# Mutating a minibinder against N-alpha-acetyltransferase 50

The surface in question, on N-alpha-acetyltransferase 50 from Agaricomycetes, spans helices, strands and loops that mix aromatic, aliphatic and charged side chains. A script chose mutations in a 77-residue minibinder, applying each step to the best design so far. All structures and outcomes were computed, and none was measured in a laboratory.

Target: MATPSKTPRISFASLTPNNLGTVRKLNSVLFPIKYSEKFYDGVLLPEVEDFCKLVYYNDVPVGTICCRLETKDDETKLYLMTMGILAPYRSRNLGSKSLELILASAAAHTKPKISKIYLHVQISNHDAKKFYERHGFMEVGVHENYYKKITPHDAWILEKTFE

Starting binder: QIFRFLSPEAREQLKNHPDGPYILSLIREFLKNRSFYYYLALGDEYVSDDPVSDEEYIYYFIKYVFDQAGIDFPLVQ

In silico complex, binder last:
Amino acid sequence: MATPSKTPRISFASLTPNNLGTVRKLNSVLFPIKYSEKFYDGVLLPEVEDFCKLVYYNDVPVGTICCRLETKDDETKLYLMTMGILAPYRSRNLGSKSLELILASAAAHTKPKISKIYLHVQISNHDAKKFYERHGFMEVGVHENYYKKITPHDAWILEKTFE
Amino acid sequence: QIFRFLSPEAREQLKNHPDGPYILSLIREFLKNRSFYYYLALGDEYVSDDPVSDEEYIYYFIKYVFDQAGIDFPLVQ
Repeated sequence: MATPSKTPRISFASLTPNNLGTVRKLNSVLFPIKYSEKFYDGVLLPEVEDFCKLVYYNDVPVGTICCRLETKDDETKLYLMTMGILAPYRSRNLGSKSLELILASAAAHTKPKISKIYLHVQISNHDAKKFYERHGFMEVGVHENYYKKITPHDAWILEKTFE
Repeated sequence: QIFRFLSPEAREQLKNHPDGPYILSLIREFLKNRSFYYYLALGDEYVSDDPVSDEEYIYYFIKYVFDQAGIDFPLVQ
């Protein structure tokens, strides 16, 4: 006889046209930046399916992860465009589980091989910076005046090399 | 104050909602922190030209929570 689990279930769904409305709603409350239709066209591309997810906590959609691939000079990097979890669901390992999923998918990706993952966080977001550092990211620079419409304008550039 | 964002109808629905106290605490926590710090990565690419005010952002958060709870939330003008 199966016993009901008391452990919360964290799960992920790939993005599809059918669930994109949920992604748009979550992004509108997670981020201080409004994204264009080009952003949402990009997250539905087949080549990023493993890197763009809805995050669920006990079957409630509570977060989003959106990435793009970037190829330059025969090097392919994964850019983590946005990642966020609704405030009431913080401190439940959702961020860590989400990042671990993306890192595992990126490390296993072979066509093309992904050499690095990188991202931006606002210079004021020290909690996010520490979060990524615990997962093996390093600060590789500051992008001055990166954010055009919000303050502070500067961003940490955080990066993890695979291998 | 949370009440500047709630119509009398929304307040009444919240008062009678079985999860009303929890919903209220979520909105208060959001308003108190004024933080988007639950975003862990924030890119500035493919950004819409439309501006987003602090009040508009707060409005969309409250609307999202109320939609999930089945509470009608009139549009803020």

## 1. A41D+Y64W

The starting binder had no reliable pose, so no contacts could be assigned to its loop residue Ala41 or to Tyr64 in helix 3. The model indicated that A41D+Y64W weakened the interface. The variant also lacked a reliable pose, leaving the loss unexplained.

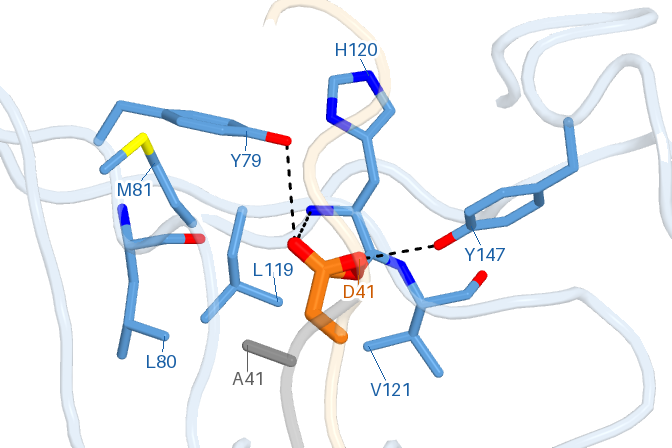
A41D near target Met81 and His120, with the old side chain gray, the new one orange and target residues blue. Dashes in these pictures mark polar contacts in a single prediction; some don't hold up in repeat predictions, and the text doesn't count them.

## 2. A41P+L42G

Binder loop residues Ala41 and Leu42 had no defined partners. Given A41P+L42G, the variant was expected to fall short of the starting design in binding. Proline restricts a backbone and glycine loosens it, but the combination yielded no dependable placement.

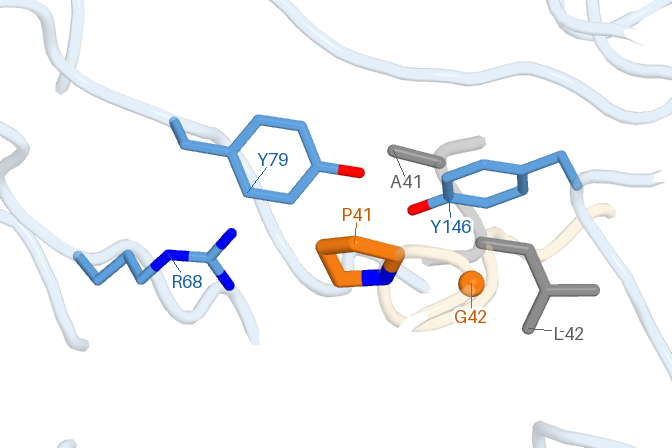
A41P+L42G near target Arg68, Tyr79 and Tyr146, with the old binder overlaid on the new pose.

## 3. L42F

Binder Leu42, still without assigned contacts, was changed alone. With L42F, binding was expected to decrease. An aromatic ring here was not enough to settle the binder on the target.

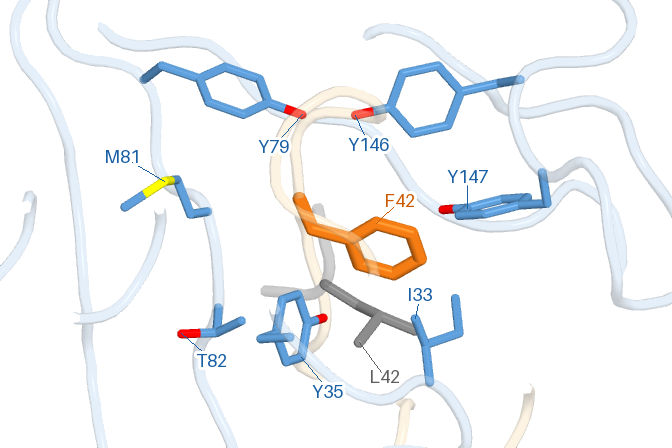
L42F near target Ile33, Tyr35 and Tyr147, with the old binder overlaid on the new pose.

## 4. Y39F+A41P+V52I

Binder Tyr39, Ala41 and Val52 all lay in loop with no known partners. Y39F+A41P+V52I weakened predicted binding. The pose remained uncertain, and no single mutation could be blamed.

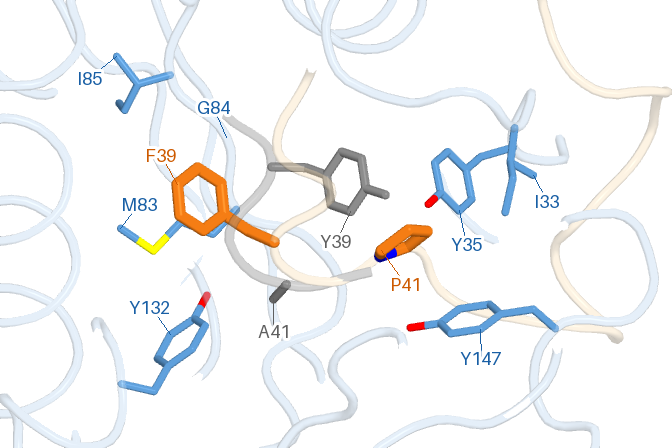
Y39F and A41P near target Met83, Ile85 and Tyr132.

## 5. F36L+Y38E+Y64M

Binder loop residues Phe36 and Tyr38 and helical Tyr64 likewise had no established contacts. F36L+Y38E+Y64M left predicted binding about as it was. A pose did emerge: binder Glu38 formed a salt bridge with target Arg90, Met64 rested against target Leu26 and Leu86, and Leu36 grazed target Ala87. These plausible contacts brought no clear gain, and the mutations were dropped.

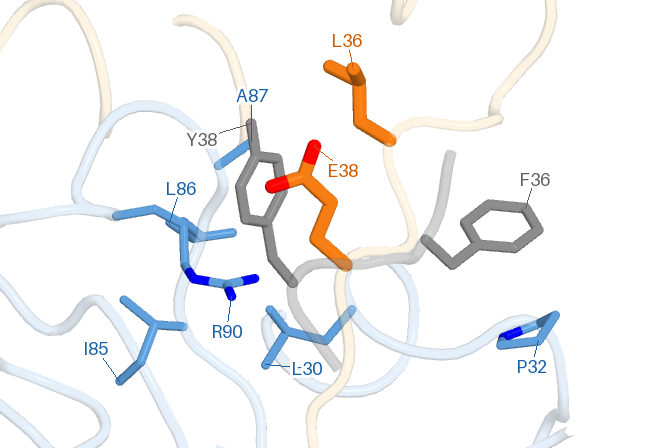
Y38E and F36L near target Leu86, Ala87 and Arg90.

## 6. A41V+V52Y

This step enlarged binder Ala41 and Val52, neither yet placed against the target. The model indicated that A41V+V52Y weakened the interface. No trustworthy pose was available to suggest why.

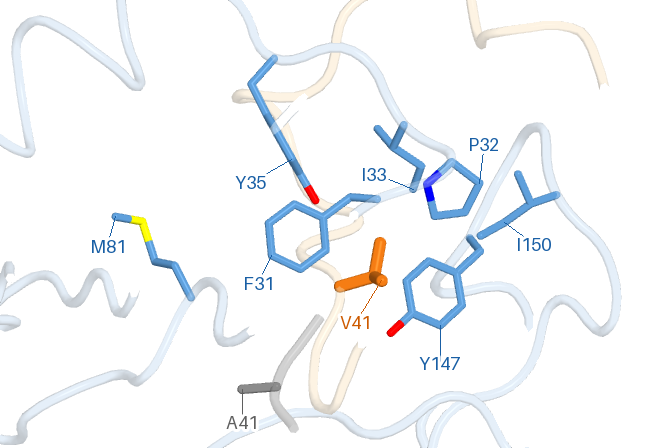
A41V near target Phe31, Ile33 and Tyr147, with the old binder overlaid on the new pose.

## 7. D44P+Y46F

Binder loop residues Asp44 and Tyr46 had no assignable contacts. Given D44P+Y46F, the variant was expected to bind less well than the starting design. It had shed a charge and a hydroxyl group without finding a defined position.

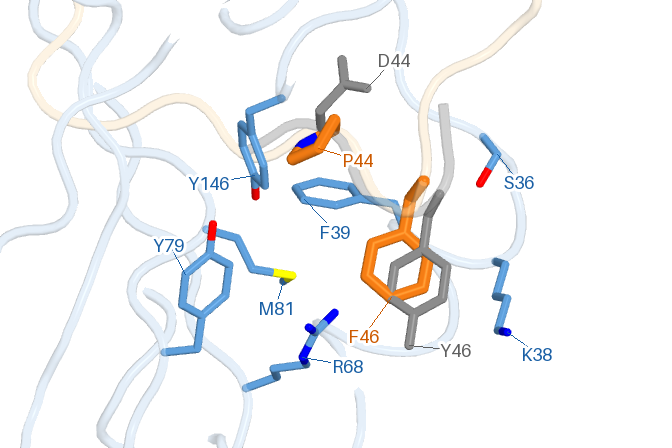
D44P+Y46F near target Ser36, Phe39 and Tyr146.

## 8. Y22M+L42W

Binder Tyr22, in helix 2, and Leu42 had no identified partners. With Y22M+L42W, binding was expected to decrease. As with phenylalanine, a large ring at position 42 left the pose unresolved.

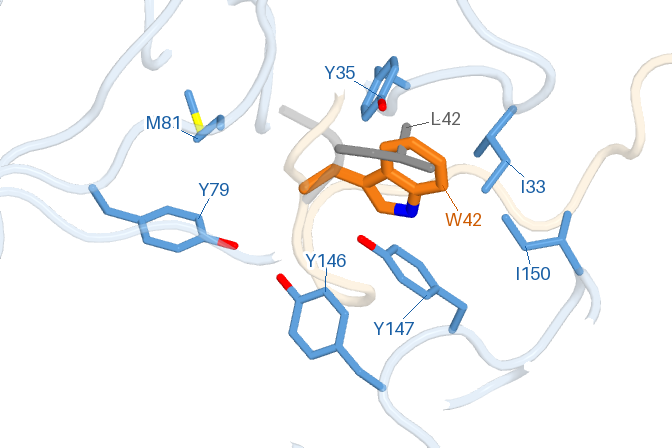
L42W near target Ile33, Tyr35 and Tyr147.

## 9. V52I+Y57R

Binder Val52, in the loop, and Tyr57, in helix 3, had no defined contacts. V52I+Y57R greatly improved predicted binding and became the best design so far.

Binder Ile52 lay against target Ser28, Ile33 and Lys34 and formed a main-chain hydrogen bond with target Pro32. Binder Arg57 leaned on target Val29 and hydrogen-bonded to its backbone. The pair probably anchored the binder where a target helix gives way to loop, with isoleucine supplying nonpolar surface and arginine reaching a carbonyl. V52I had been part of the unfavorable step 4, but neither mutation was tested alone.

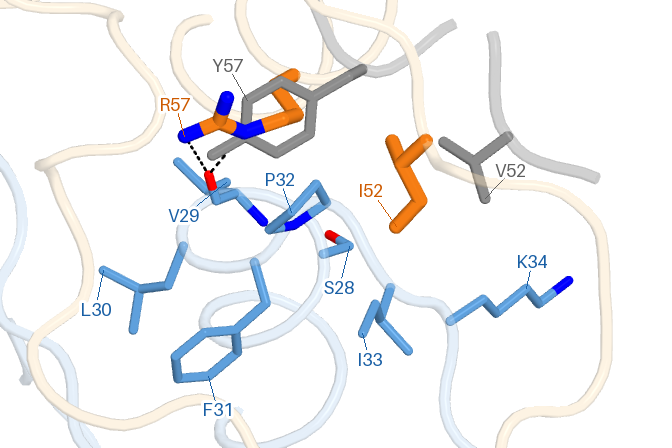
V52I+Y57R beside the target stretch from Ser28 to Lys34.

## 10. D19L

Binder loop residue Asp19 made no consistent contact with the target. D19L left predicted binding essentially unchanged and was not kept. Leu19 also stayed off the interface, which probably explains the result. Elsewhere, binder Leu42 met target Gln122 and binder Asp50 formed a salt bridge with target Lys149, without net benefit.

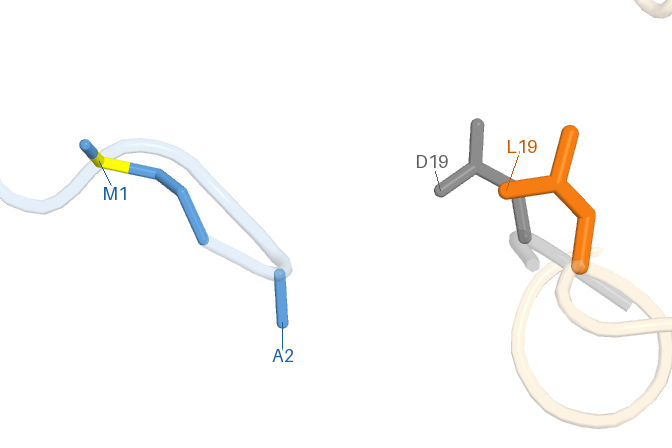
D19L shown with target Met1 and Ala2.

## 11. Y60H

Binder Tyr60, in helix 3, rested against target Ser28. The model indicated that Y60H strengthened the interface, and the mutation was carried forward. His60 kept that packing and added hydrogen bonds to the serine's side chain and backbone. The smaller ring probably placed its nitrogens where the distant tyrosine hydroxyl could not serve.

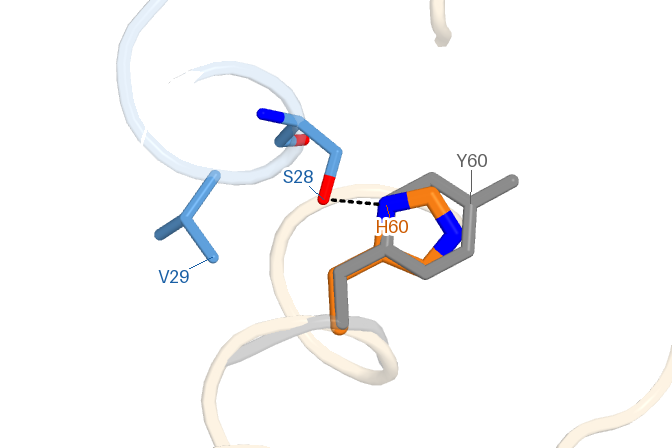
Y60H beside target Ser28 and Val29.

## 12. Y22E+F36Y+Y39L+A41R

Binder Tyr22 grazed target Tyr89, Phe36 lay against target Val29 and Leu30, and Tyr39 brushed target residues including Phe31, Met83 and His120. Binder Ala41 sat against target Tyr79 and Met81, hydrogen-bonding main chain to main chain with the latter. Given Y22E+F36Y+Y39L+A41R, the variant was expected to fall short of the best design so far.

Binder Glu22 had no stable partner, Tyr36 moved to target Arg90, Leu39 met target Leu80, Thr82 and Leu119, and Arg41 lay against target Tyr146. Binder Tyr46 also lost target Met81, and Arg57 lost target Phe31. Giving up the backbone pairing and hydrophobic packing may have been costly, although the mutations could not be judged separately.

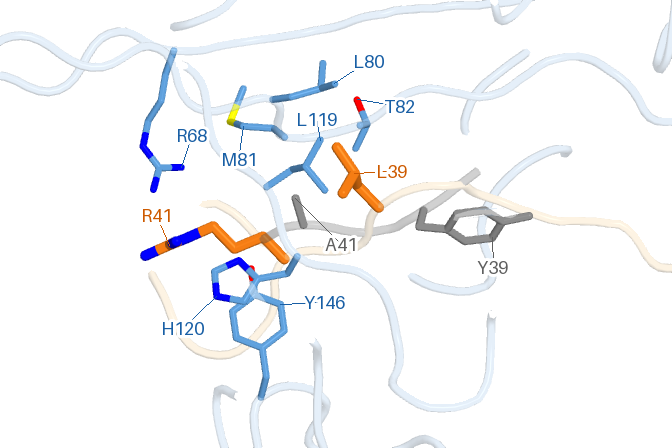
Y39L and A41R near target Leu80, Met81, Leu119 and Tyr146.

## 13. L40G+A41P+L42F+G43S

Binder Leu40 lay against target Phe31, Pro32, Ile33 and Tyr147, while Ala41 paired with target Met81. The backbone of binder Leu42 hydrogen-bonded to target Tyr146, which Gly43 only grazed. With L40G+A41P+L42F+G43S, binding was expected to increase, and all four mutations were kept.

The loop appeared to shift by two residues. Binder Phe42 took over the former partners of Leu40 and added target Gln122. Ser43 inherited the backbone pairing with target Met81 and hydrogen-bonded to target Tyr35 and Tyr146. Pro41 nestled among target Leu80, Met83, Leu119 and Tyr132, with a main-chain hydrogen bond to Met83, while Gly40 made only light contact. Binder Tyr39 gained target Ile85, and Asp44 bonded to the backbone of target Lys148.

This arrangement probably filled the hydrophobic surface more completely. A41P and L42F had appeared in unfavorable variants of the starting binder, so their value may have depended on their neighbors or on an anchored pose.

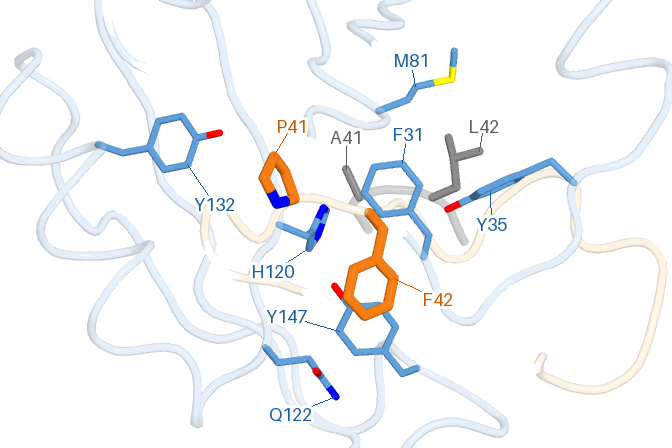
L42F and A41P near target Phe31, Met81, Tyr132 and Tyr147, with the old binder overlaid on the new pose.

## 14. F42I

Binder Phe42 contacted target Phe31, Pro32, Ile33, Gln122 and Tyr147. F42I had little effect on predicted binding and was not retained. Ile42 kept all these partners except Gln122 and added a main-chain hydrogen bond with target His120. Binder Pro41 lost its bond to target Met83 but met Thr82, and binder Ser43 bonded to target Tyr79. The site seemed to accept hydrophobic bulk without requiring a ring.

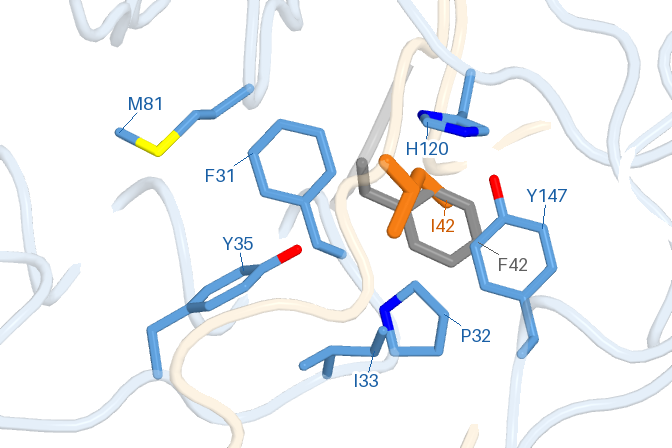
F42I near target Phe31, Ile33, His120 and Tyr147.

## 15. F42L+Y46L

Binder Phe42 occupied the same site, while Tyr46 lay against target Lys38, Phe39 and Met81 and hydrogen-bonded through its backbone to target Ser36. F42L+Y46L left predicted binding roughly level and was set aside.

Binder Leu42 preserved the phenylalanine's contacts and bonded to the main chain of target His120. Leu46 lost only target Met81. Nearby changes went both ways: binder Ser43, for example, traded target Tyr146 for Tyr79. Leucine probably sufficed because it retained most of the packing and the backbone bonds at both positions.

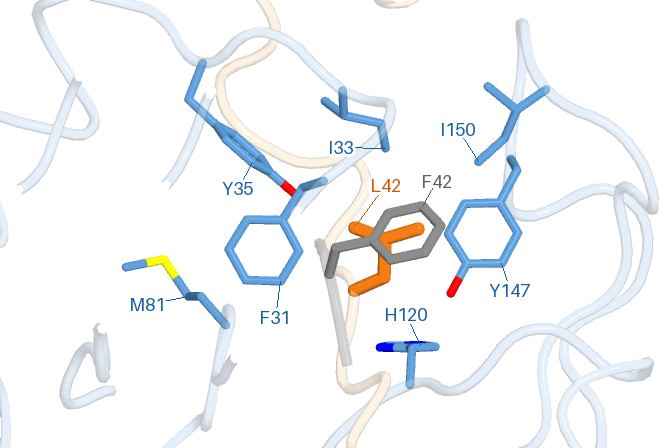
F42L near target Phe31, Ile33, His120 and Tyr147.

## 16. S48A+D50E+I71M

Binder loop residue Ser48 touched target Ser36 and hydrogen-bonded to the backbone of target Lys34 through both its main chain and its hydroxyl. Binder Asp50 formed a salt bridge with target Lys149, and Ile71 had no regular contact. The model indicated that S48A+D50E+I71M strengthened the interface, and all three were kept.

Binder Ala48 retained the main-chain bond and lay against both target Lys34 and Ser36. The longer Glu50 kept the salt bridge and also packed along target Lys149, while Met71 stayed off the interface. Binder Ser43 gained a bond to target Tyr79, and Tyr39 lost target Ile85. Closer packing on the lysines may explain the gain, although no mutation was isolated.

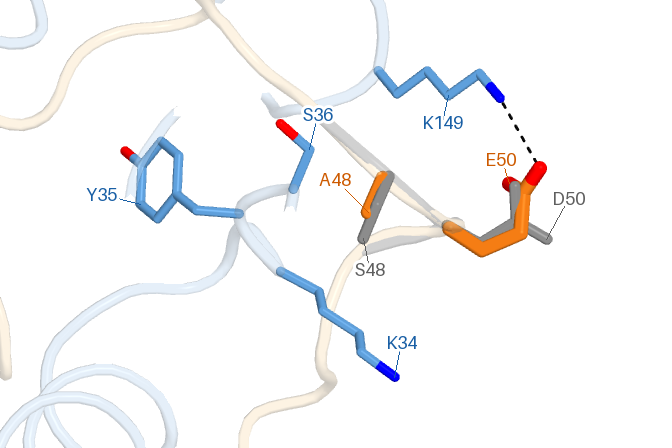
S48A and D50E near target Lys34, Ser36 and Lys149.

## The best design and what the target favors

The best design combined the mutations from steps 9, 11, 13 and 16. It had a confidently modelled interface and was predicted to bind far better than the start.

Final binder: QIFRFLSPEAREQLKNHPDGPYILSLIREFLKNRSFYYYGPFSDEYVADEPISDEERIYHFIKYVFDQAGMDFPLVQ

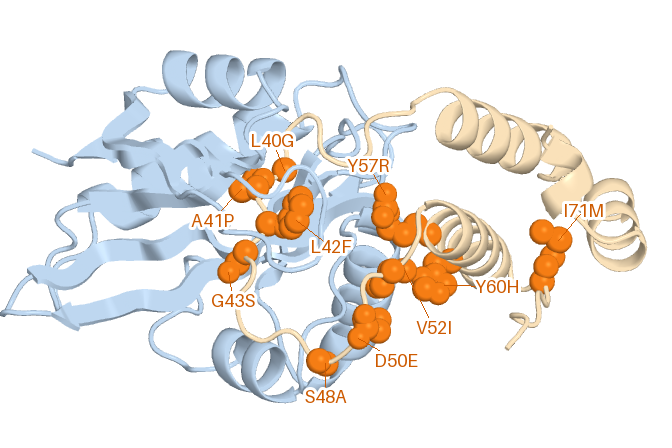
The final complex, with the target pale blue, the binder pale orange and side chains that differ from the start as orange spheres.

The predictions favored an anchor along target Ser28 to Lys34, provided by hydrophobic Ile52 and the hydrogen-bonding Arg57 and His60 of the binder. His60 was the only improvement isolated by a single mutation. In the final model, binder Phe61 and Tyr64 added packing around target Leu86.

They also favored an extended binder loop whose main chain paired with target Lys34, Ser36, Met81 and Met83. Within it, compact Pro41 suited the hydrophobic patch at target Leu80 and Leu119, following a flexible Gly40. Position 42 accepted phenylalanine, isoleucine or leucine against target Phe31, Ile33 and Tyr147. Small, polar Ser43, a tyrosine or leucine at 46, small Ala48 and acidic Glu50, facing target Lys149, completed the loop.

The predictions argued against changes that gave up the pairing with target Met81 and nearby hydrophobic packing, as the variant carrying Arg41 did. They offered no support for added hydrophobicity at position 19, away from the interface, or for bulkier residues at 41 and 42 before the binder was anchored.